Scientist: How does an antibody grip a helical surface that mixes greasy side chains with acidic ones, when burying a charge means stripping away its water? The target is a Sel1 repeat family protein from Alphaproteobacteria.

Its sequence is: MRNRFVVMLLTSAVALSASFAQAATRSNGPIEMAKVEDPASEMKCLEAFVNSEFDFAHSLCLSLAQQGMPDAQLVTGLMYALGEGTEQNSNLAKLWLKEAVRNGSLEAKEALVDLKLAD

The starting antibody Fv is: VH: EVQLVQSGAEVKKPGESLKISCKGSGYYFLMFYIGWVRQMPGKGLEWMGDIDPHNSQTTYSEKFKVQVTISADKSISTAYLQWSSLKASDTAMYYCARLRGFPLIPPNYVASYWGQGTLVTVSS VL: DIVMTQTPLSLSVTPGQPASISCRSSQSLLDSNGDTYLHWYLQKPGQSPQLLIYKVSNRFSGVPDRFSGSGSGTDFTLKISRVEAEDVGVYYCSQSLQYPITFGQGTKVEIK

The predicted pose of the binder on its target:
Amino acid sequence: MRNRFVVMLLTSAVALSASFAQAATRSNGPIEMAKVEDPASEMKCLEAFVNSEFDFAHSLCLSLAQQGMPDAQLVTGLMYALGEGTEQNSNLAKLWLKEAVRNGSLEAKEALVDLKLAD
Amino acid sequence: EVQLVQSGAEVKKPGESLKISCKGSGYYFLMFYIGWVRQMPGKGLEWMGDIDPHNSQTTYSEKFKVQVTISADKSISTAYLQWSSLKASDTAMYYCARLRGFPLIPPNYVASYWGQGTLVTVSS
Amino acid sequence: DIVMTQTPLSLSVTPGQPASISCRSSQSLLDSNGDTYLHWYLQKPGQSPQLLIYKVSNRFSGVPDRFSGSGSGTDFTLKISRVEAEDVGVYYCSQSLQYPITFGQGTKVEIK
């Protein structure tokens, strides 16, 4: 549940729709490893995450996070914290969120508090 | 830089319609909720309602539920507050705010960034 | 609705002196997850509100460390260790445990 104040009919159809979206977005091609940073790629990482395309989001966002992109580091940290597109891992979540903070992400600092990962 | 830029001040008569806007920039608009806050002249802050711009899900304070409509156009990163028939008692400053939270973590309803405000004056 | 009550409603402070603002809620702001949903905002003259402190004691980015928050349950305090001229304005506490989100009446802080 993303909003604890909203009483919605959260039916099996809603859950199934999210599952189908995850499956439908999987990438099949080999990824060219050119080292050119691309702001559009970071936007696609964020878009995939918001659309619950978690396998694709984790793959793309982790790659961009390793290149130092702070929004990708934030999303990668969130995905490890929640076990989305990857197995849940609080240590990796904390690592990536702290790296995002170091790179200027105010949202990652707030996420550490919300997820109870702040020291 | 996160910015919320609101539409300009409005002077209206009772019974007229109005739609004011709040454009977000410097962040991915769909990752955060947008809330609307009223401040009547010389008074404190009142929560009106909010929207998840990703799916257009809205929540309203009961006081405002039938008085206003909150909406968003995600293609232009803009949220709206709208009246179908203004009253003199709608005279106030209206703020939009970006709510602290993320799509997959319950929002705390903490307003971390605020627009500059839109003054709405409704007089006979 | 959860009622938020601030005291004092007005505060006049000599520069460099400490200030303390109290906020009381009509019911506990502690949720079952151990979070306490009490926040502080400052509205400087002619400006929009700005977030100072969230969840009792967490300073928002860019907020000077002379601001601190404390409290639990229904009783909360904002402290300014040494008031500066730029700290003038109206301070609001807010709860976000239950909808609708509610605010205290505000505490106007002035320099004397």

Colleague: Every structure and binding effect here is a model's prediction, with no measurement behind it. H: and L: mark the antibody's heavy and light chains, unprefixed residues are the target's, and numbering is sequential along each chain. Each variant is built on the incumbent, the best design so far.

Scientist: What is the expected affinity change for H:phenylalanine 102 to histidine?

Colleague: A large predicted decrease. H:Phe102, in CDR-H3, rests against Leu74, Leu78, Glu107 and Ala111. The variant cannot be placed reliably, but a smaller, more polar ring probably suits this largely nonpolar patch poorly.

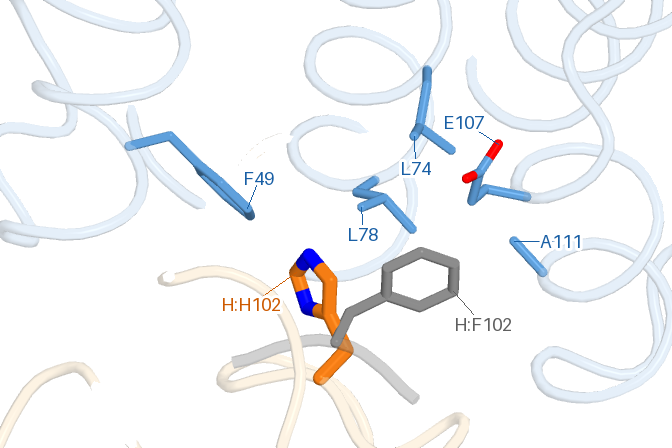
H:phenylalanine 102 (gray) to histidine (orange), overlaid on the earlier pose, with target residues including Leu74, Leu78 and Ala111 in blue. The close-ups each come from a single predicted structure, whose polar contacts are dashed; the text counts only contacts that most of the models share.

Scientist: Does H:tyrosine 28 to phenylalanine leave binding unchanged?

Colleague: No, predicted binding goes up, making this the incumbent. Either CDR-H1 ring lies against Met43, Leu46, Glu47 and Val50, so those contacts don't explain the gain. Elsewhere, Arg4 trades a backbone hydrogen bond from H:Pro107 for one from L:Leu97.

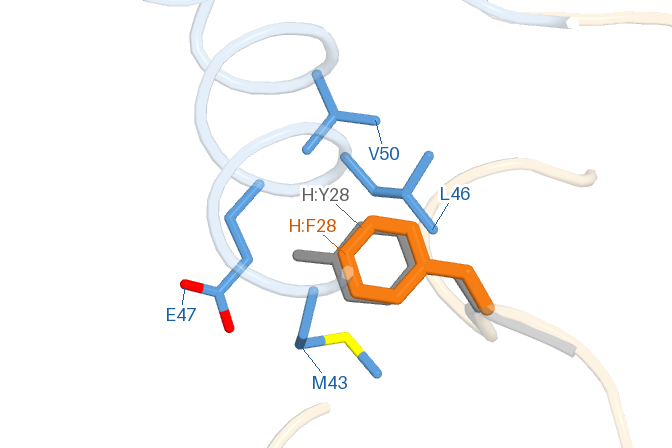
H:tyrosine 28 to phenylalanine, with Met43, Leu46, Glu47 and Val50.

Scientist: Is H:tyrosine 33 to phenylalanine with L:tyrosine 99 to tryptophan worse than the incumbent?

Colleague: Yes, it is modelled as worse. The CDR-H1 ring moves from Asn3 to Phe5, while the CDR-L3 position loses Phe5. The antibody shifts, breaking hydrogen bonds from H:Asn108 to Asp114 and H:Tyr109 to Asn3. Either edit could be responsible.

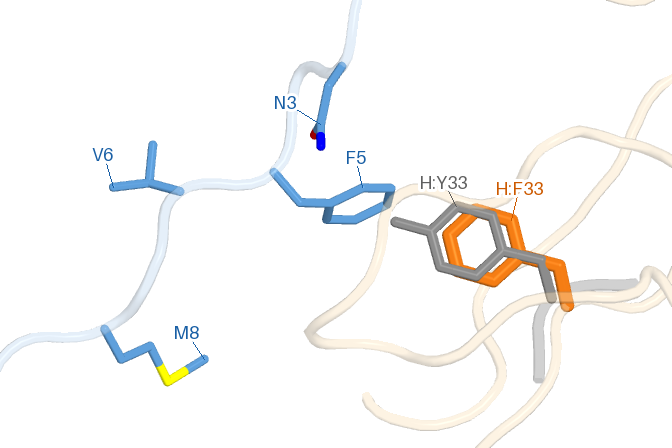
H:tyrosine 33 to phenylalanine, with Asn3 and Phe5.

Scientist: Is L:tyrosine 37 to isoleucine with L:phenylalanine 60 to tyrosine likely to gain or lose affinity?

Colleague: It is predicted to lose heavily. Neither residue at L:37 holds the target steadily. In CDR-L2, L:Tyr60 turns a glancing contact with Glu110 into a hydrogen bond, but H:Tyr109 releases Asn3 and Phe5. Perhaps L:Tyr37 braces CDR-H3, though the pairing leaves that open.

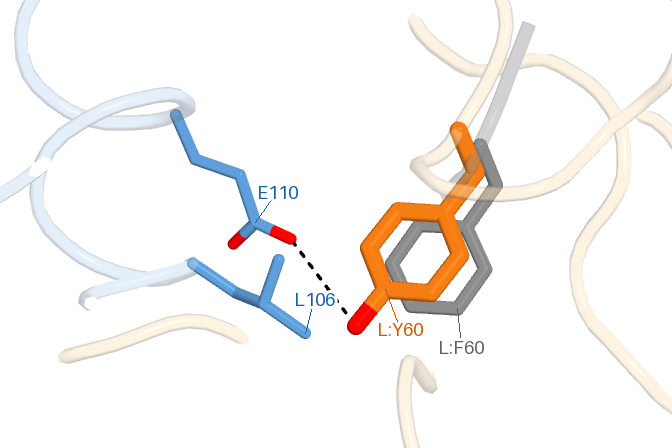
L:phenylalanine 60 to tyrosine, with Leu106 and Glu110.

Scientist: Where does H:threonine 59 to alanine land relative to the incumbent?

Colleague: Far below it in predicted binding. This CDR-H2 threonine only grazes Val6, and alanine makes no lasting contact. So small a loss doesn't explain the drop.

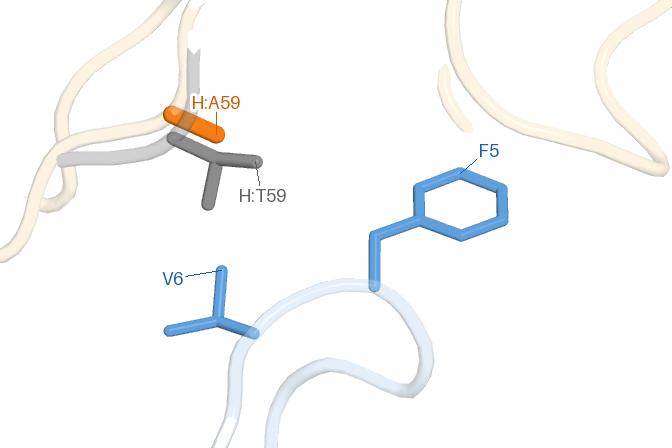
H:threonine 59 to alanine, with Phe5 and Val6.

Scientist: Should I expect H:leucine 104 to arginine with L:asparagine 33 to glutamate to boost binding?

Colleague: Yes, a boost is predicted, and both edits are kept. In CDR-H3, H:Leu104 lies against Phe49, Phe54, Leu82 and Glu84. Arginine still leans on Phe54 and Glu84, adding a salt bridge to Glu84 and hydrogen bonds to Ser52 and the Phe49 backbone. Its long stem and charged tip seem suited to this mixed surface. Position L:33 keeps its backbone hydrogen bond to Lys116, and neither edit can take sole credit.

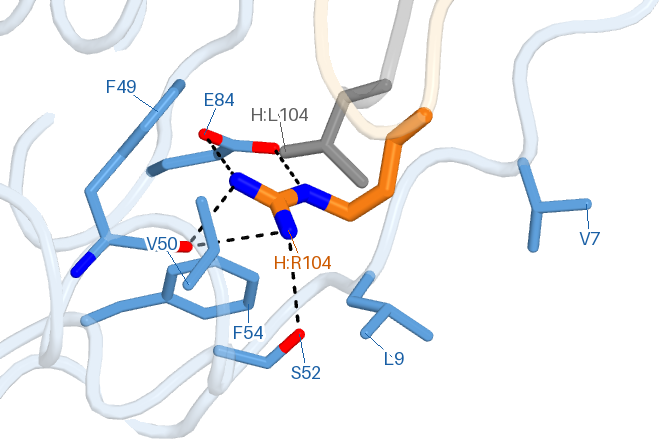
H:leucine 104 to arginine, with Phe49, Ser52, Phe54 and Glu84.

Scientist: What affinity change is expected for H:arginine 104 to glycine?

Colleague: A computed decrease. Glycine merely brushes Leu82 and Glu84, giving up arginine's salt bridge and hydrogen bonds. New contacts elsewhere, including a salt bridge from H:Asp52 to Arg2, apparently cannot compensate.

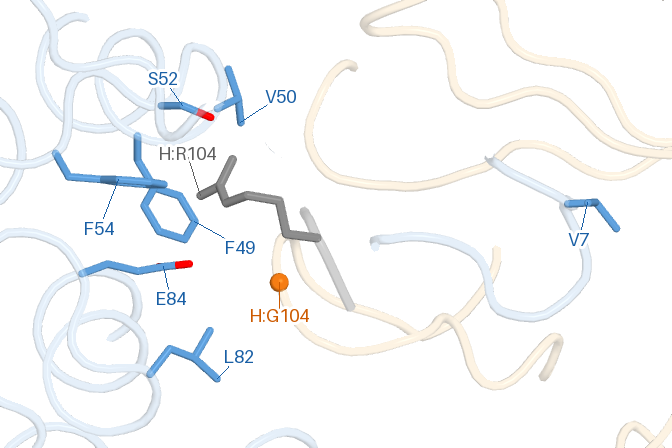
H:arginine 104 to glycine, with Ser52, Leu82 and Glu84.

Scientist: Does H:proline 103 to phenylalanine with H:arginine 104 to tyrosine leave binding unchanged?

Colleague: No, modelled binding falls sharply. H:Phe103 meets Phe49 as proline does, but H:Tyr104 only skims Leu82. The pose moves, and H:Ile105 leaves Leu82. Losing arginine's polar bonds and proline's rigidity may both matter.

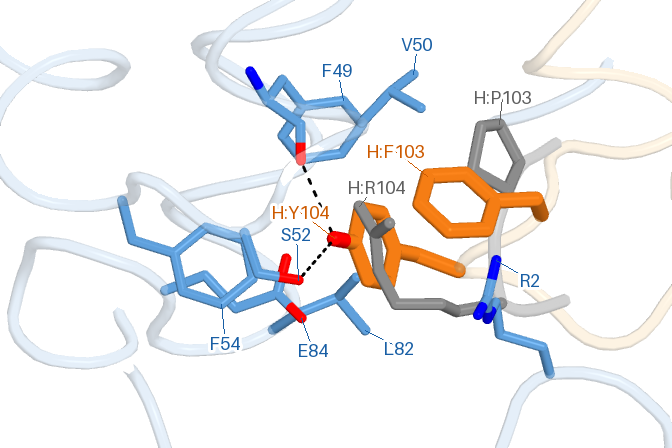
H:proline 103 to phenylalanine and H:arginine 104 to tyrosine, with Phe49, Leu82 and Glu84.

Scientist: Is L:asparagine 58 to aspartate with L:leucine 97 to glutamine worse than the incumbent?

Colleague: No, it is predicted to be better and takes over. Position L:58 stays marginally against Val113, while L:97 loses its faint touch on Arg4. The antibody shifts, giving up the salt bridge from L:Lys55 to Asp114 and backbone hydrogen bonds involving Glu110 and Lys116. These contacts don't account for the improvement.

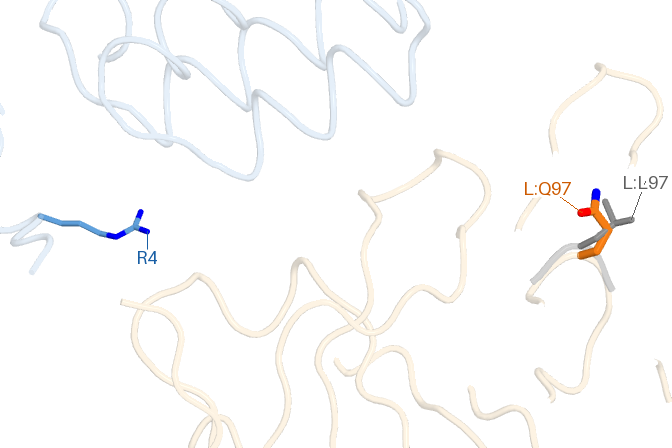
L:leucine 97 to glutamine, with Arg4.

Scientist: Would H:phenylalanine 28 to tryptophan gain or lose affinity?

Colleague: It is expected to lose affinity. Tryptophan keeps Leu46 but exchanges Met43, Glu47 and Val50 for Val75 and Asp71, hydrogen bonding to the latter. The larger ring may not fit where phenylalanine sits.

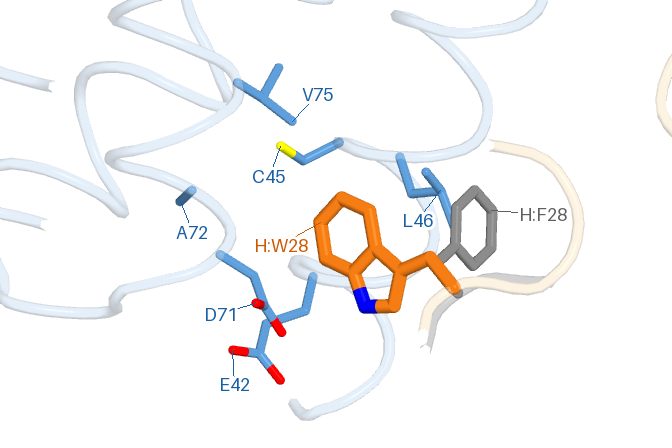
H:phenylalanine 28 to tryptophan, the old binder overlaid on the new pose, with Leu46, Asp71 and Val75.

Scientist: Where does H:phenylalanine 32 to serine with H:phenylalanine 102 to tyrosine land?

Colleague: Far below the incumbent, by prediction. Serine loses the CDR-H1 ring's contact with Glu107. In a shifted pose, H:Tyr102 hydrogen bonds to Asp114 and the Ala111 backbone but leaves Leu74 and Glu107. The new polar bonds seem a poor exchange for the packing lost at both positions.

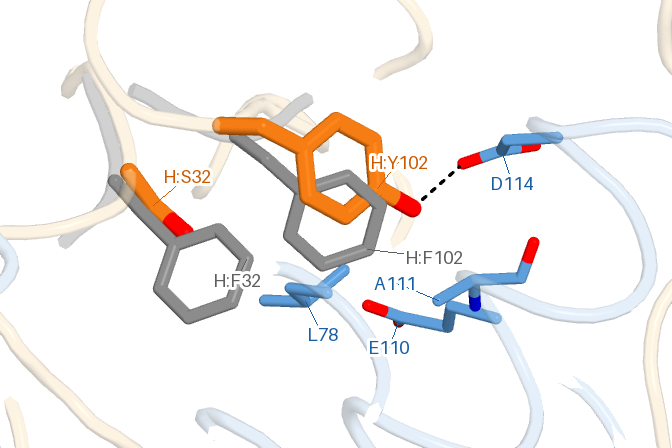
H:phenylalanine 32 to serine and H:phenylalanine 102 to tyrosine, the old binder overlaid on the new pose, with Leu78, Ala111 and Asp114.

Scientist: Should I expect L:glutamate 33 to glutamine to boost binding?

Colleague: No, expect essentially no change, so glutamate stays. Both CDR-L1 residues scarcely reach Lys116, suggesting that the charge matters little in this pose.

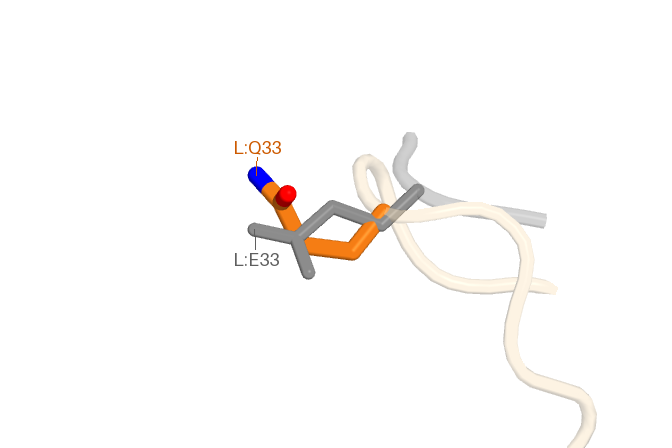
L:glutamate 33 to glutamine, with no target residue near enough to draw.

Scientist: What change is expected for H:phenylalanine 28 to alanine with H:tyrosine 113 to threonine?

Colleague: A large decrease in predicted affinity. Alanine loses the ring's whole patch, probably being too short, and threonine drops a faint CDR-H3 contact with Leu106. As the pose shifts, H:Arg104 loses Ser52 and L:Asp35 its salt bridge to Lys116. Both edits may contribute.

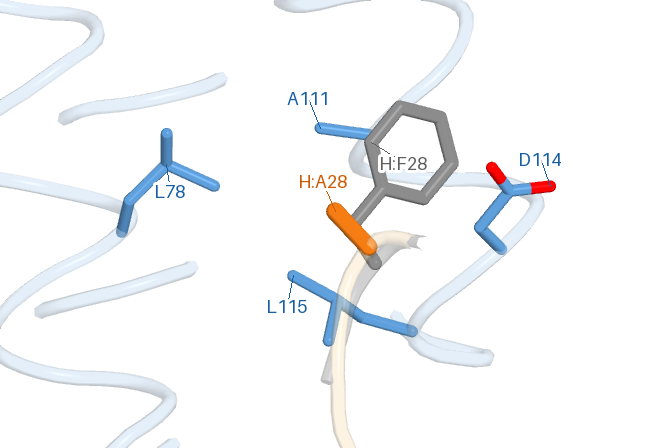
H:phenylalanine 28 to alanine, the old binder overlaid on the new pose, with Leu78, Ala111, Asp114 and Leu115.

Scientist: Does H:arginine 98 to proline with H:serine 112 to tyrosine leave binding unchanged?

Colleague: No, computed binding drops steeply. Proline removes the salt bridge to Glu107 and may distort the base of CDR-H3. H:Ser112 grazes Glu110, whereas tyrosine hydrogen bonds to Ser52 in a different pose altogether. Their effects can't be separated.

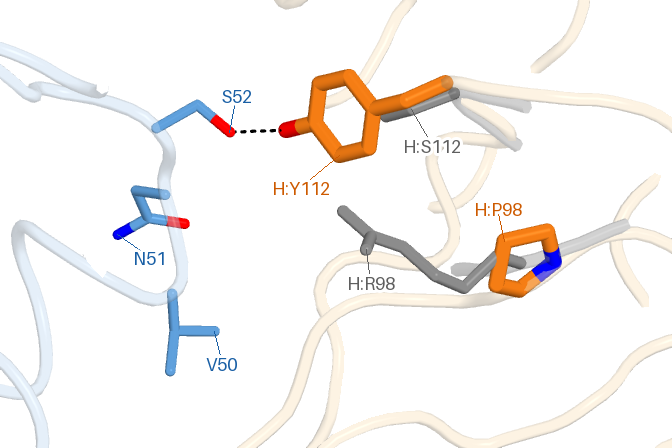
H:arginine 98 to proline and H:serine 112 to tyrosine, the old binder overlaid on the new pose, with Val50, Asn51 and Ser52.

Scientist: Is H:phenylalanine 28 to tyrosine with L:phenylalanine 60 to histidine worse than the incumbent?

Colleague: No, it is predicted to be about equivalent, and the incumbent stays. Both positions keep their contacts, while a shift adds packing elsewhere, on Val50, Phe5 and Arg4. Tyrosine's earlier disadvantage at H:28 may depend on context or be offset by the histidine.

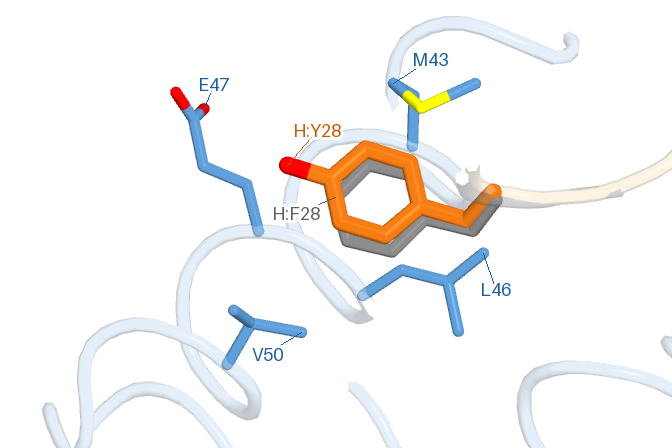
H:phenylalanine 28 to tyrosine, the old binder overlaid on the new pose, with Met43, Leu46, Glu47 and Val50.

Scientist: Which design is best overall?

Colleague: The one carrying H:Phe28, H:Arg104, L:Glu33, L:Asp58 and L:Gln97. It is predicted to bind far better than the start, with a confidently modelled interface.

Its sequence is: VH: EVQLVQSGAEVKKPGESLKISCKGSGYFFLMFYIGWVRQMPGKGLEWMGDIDPHNSQTTYSEKFKVQVTISADKSISTAYLQWSSLKASDTAMYYCARLRGFPRIPPNYVASYWGQGTLVTVSS VL: DIVMTQTPLSLSVTPGQPASISCRSSQSLLDSEGDTYLHWYLQKPGQSPQLLIYKVSDRFSGVPDRFSGSGSGTDFTLKISRVEAEDVGVYYCSQSQQYPITFGQGTKVEIK

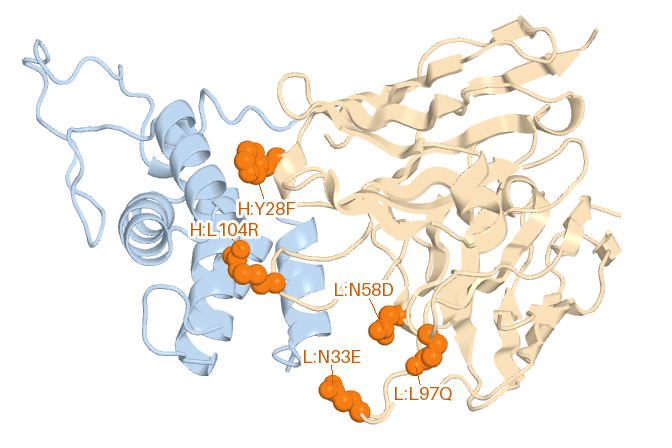
The final complex, with the target pale blue, the binder pale orange and side chains that differ from the start as orange spheres.

Scientist: What does this target want from a binder?

Colleague: The predictions favor an interface led by the heavy chain, with plain aromatic rings on the greasy helical patches: H:Phe28 against Met43, Leu46 and Val50, and H:Phe102 against Leu74, Leu78 and Ala111. They favor arginine facing the acids, most clearly H:Arg104 at Glu84. H:Arg98 pairs with Glu107 and H:Arg100 with Glu110 and Asp114, though no variant isolates either.

They disfavor histidine at H:102, tryptophan at H:28, glycine at H:104 and alanine at H:59. Paired edits also caution against tyrosine at H:102 or H:104, alanine at H:28 and proline at H:98. An added hydrogen bond need not improve predicted binding, and a residue that hardly meets the target is not necessarily free to change.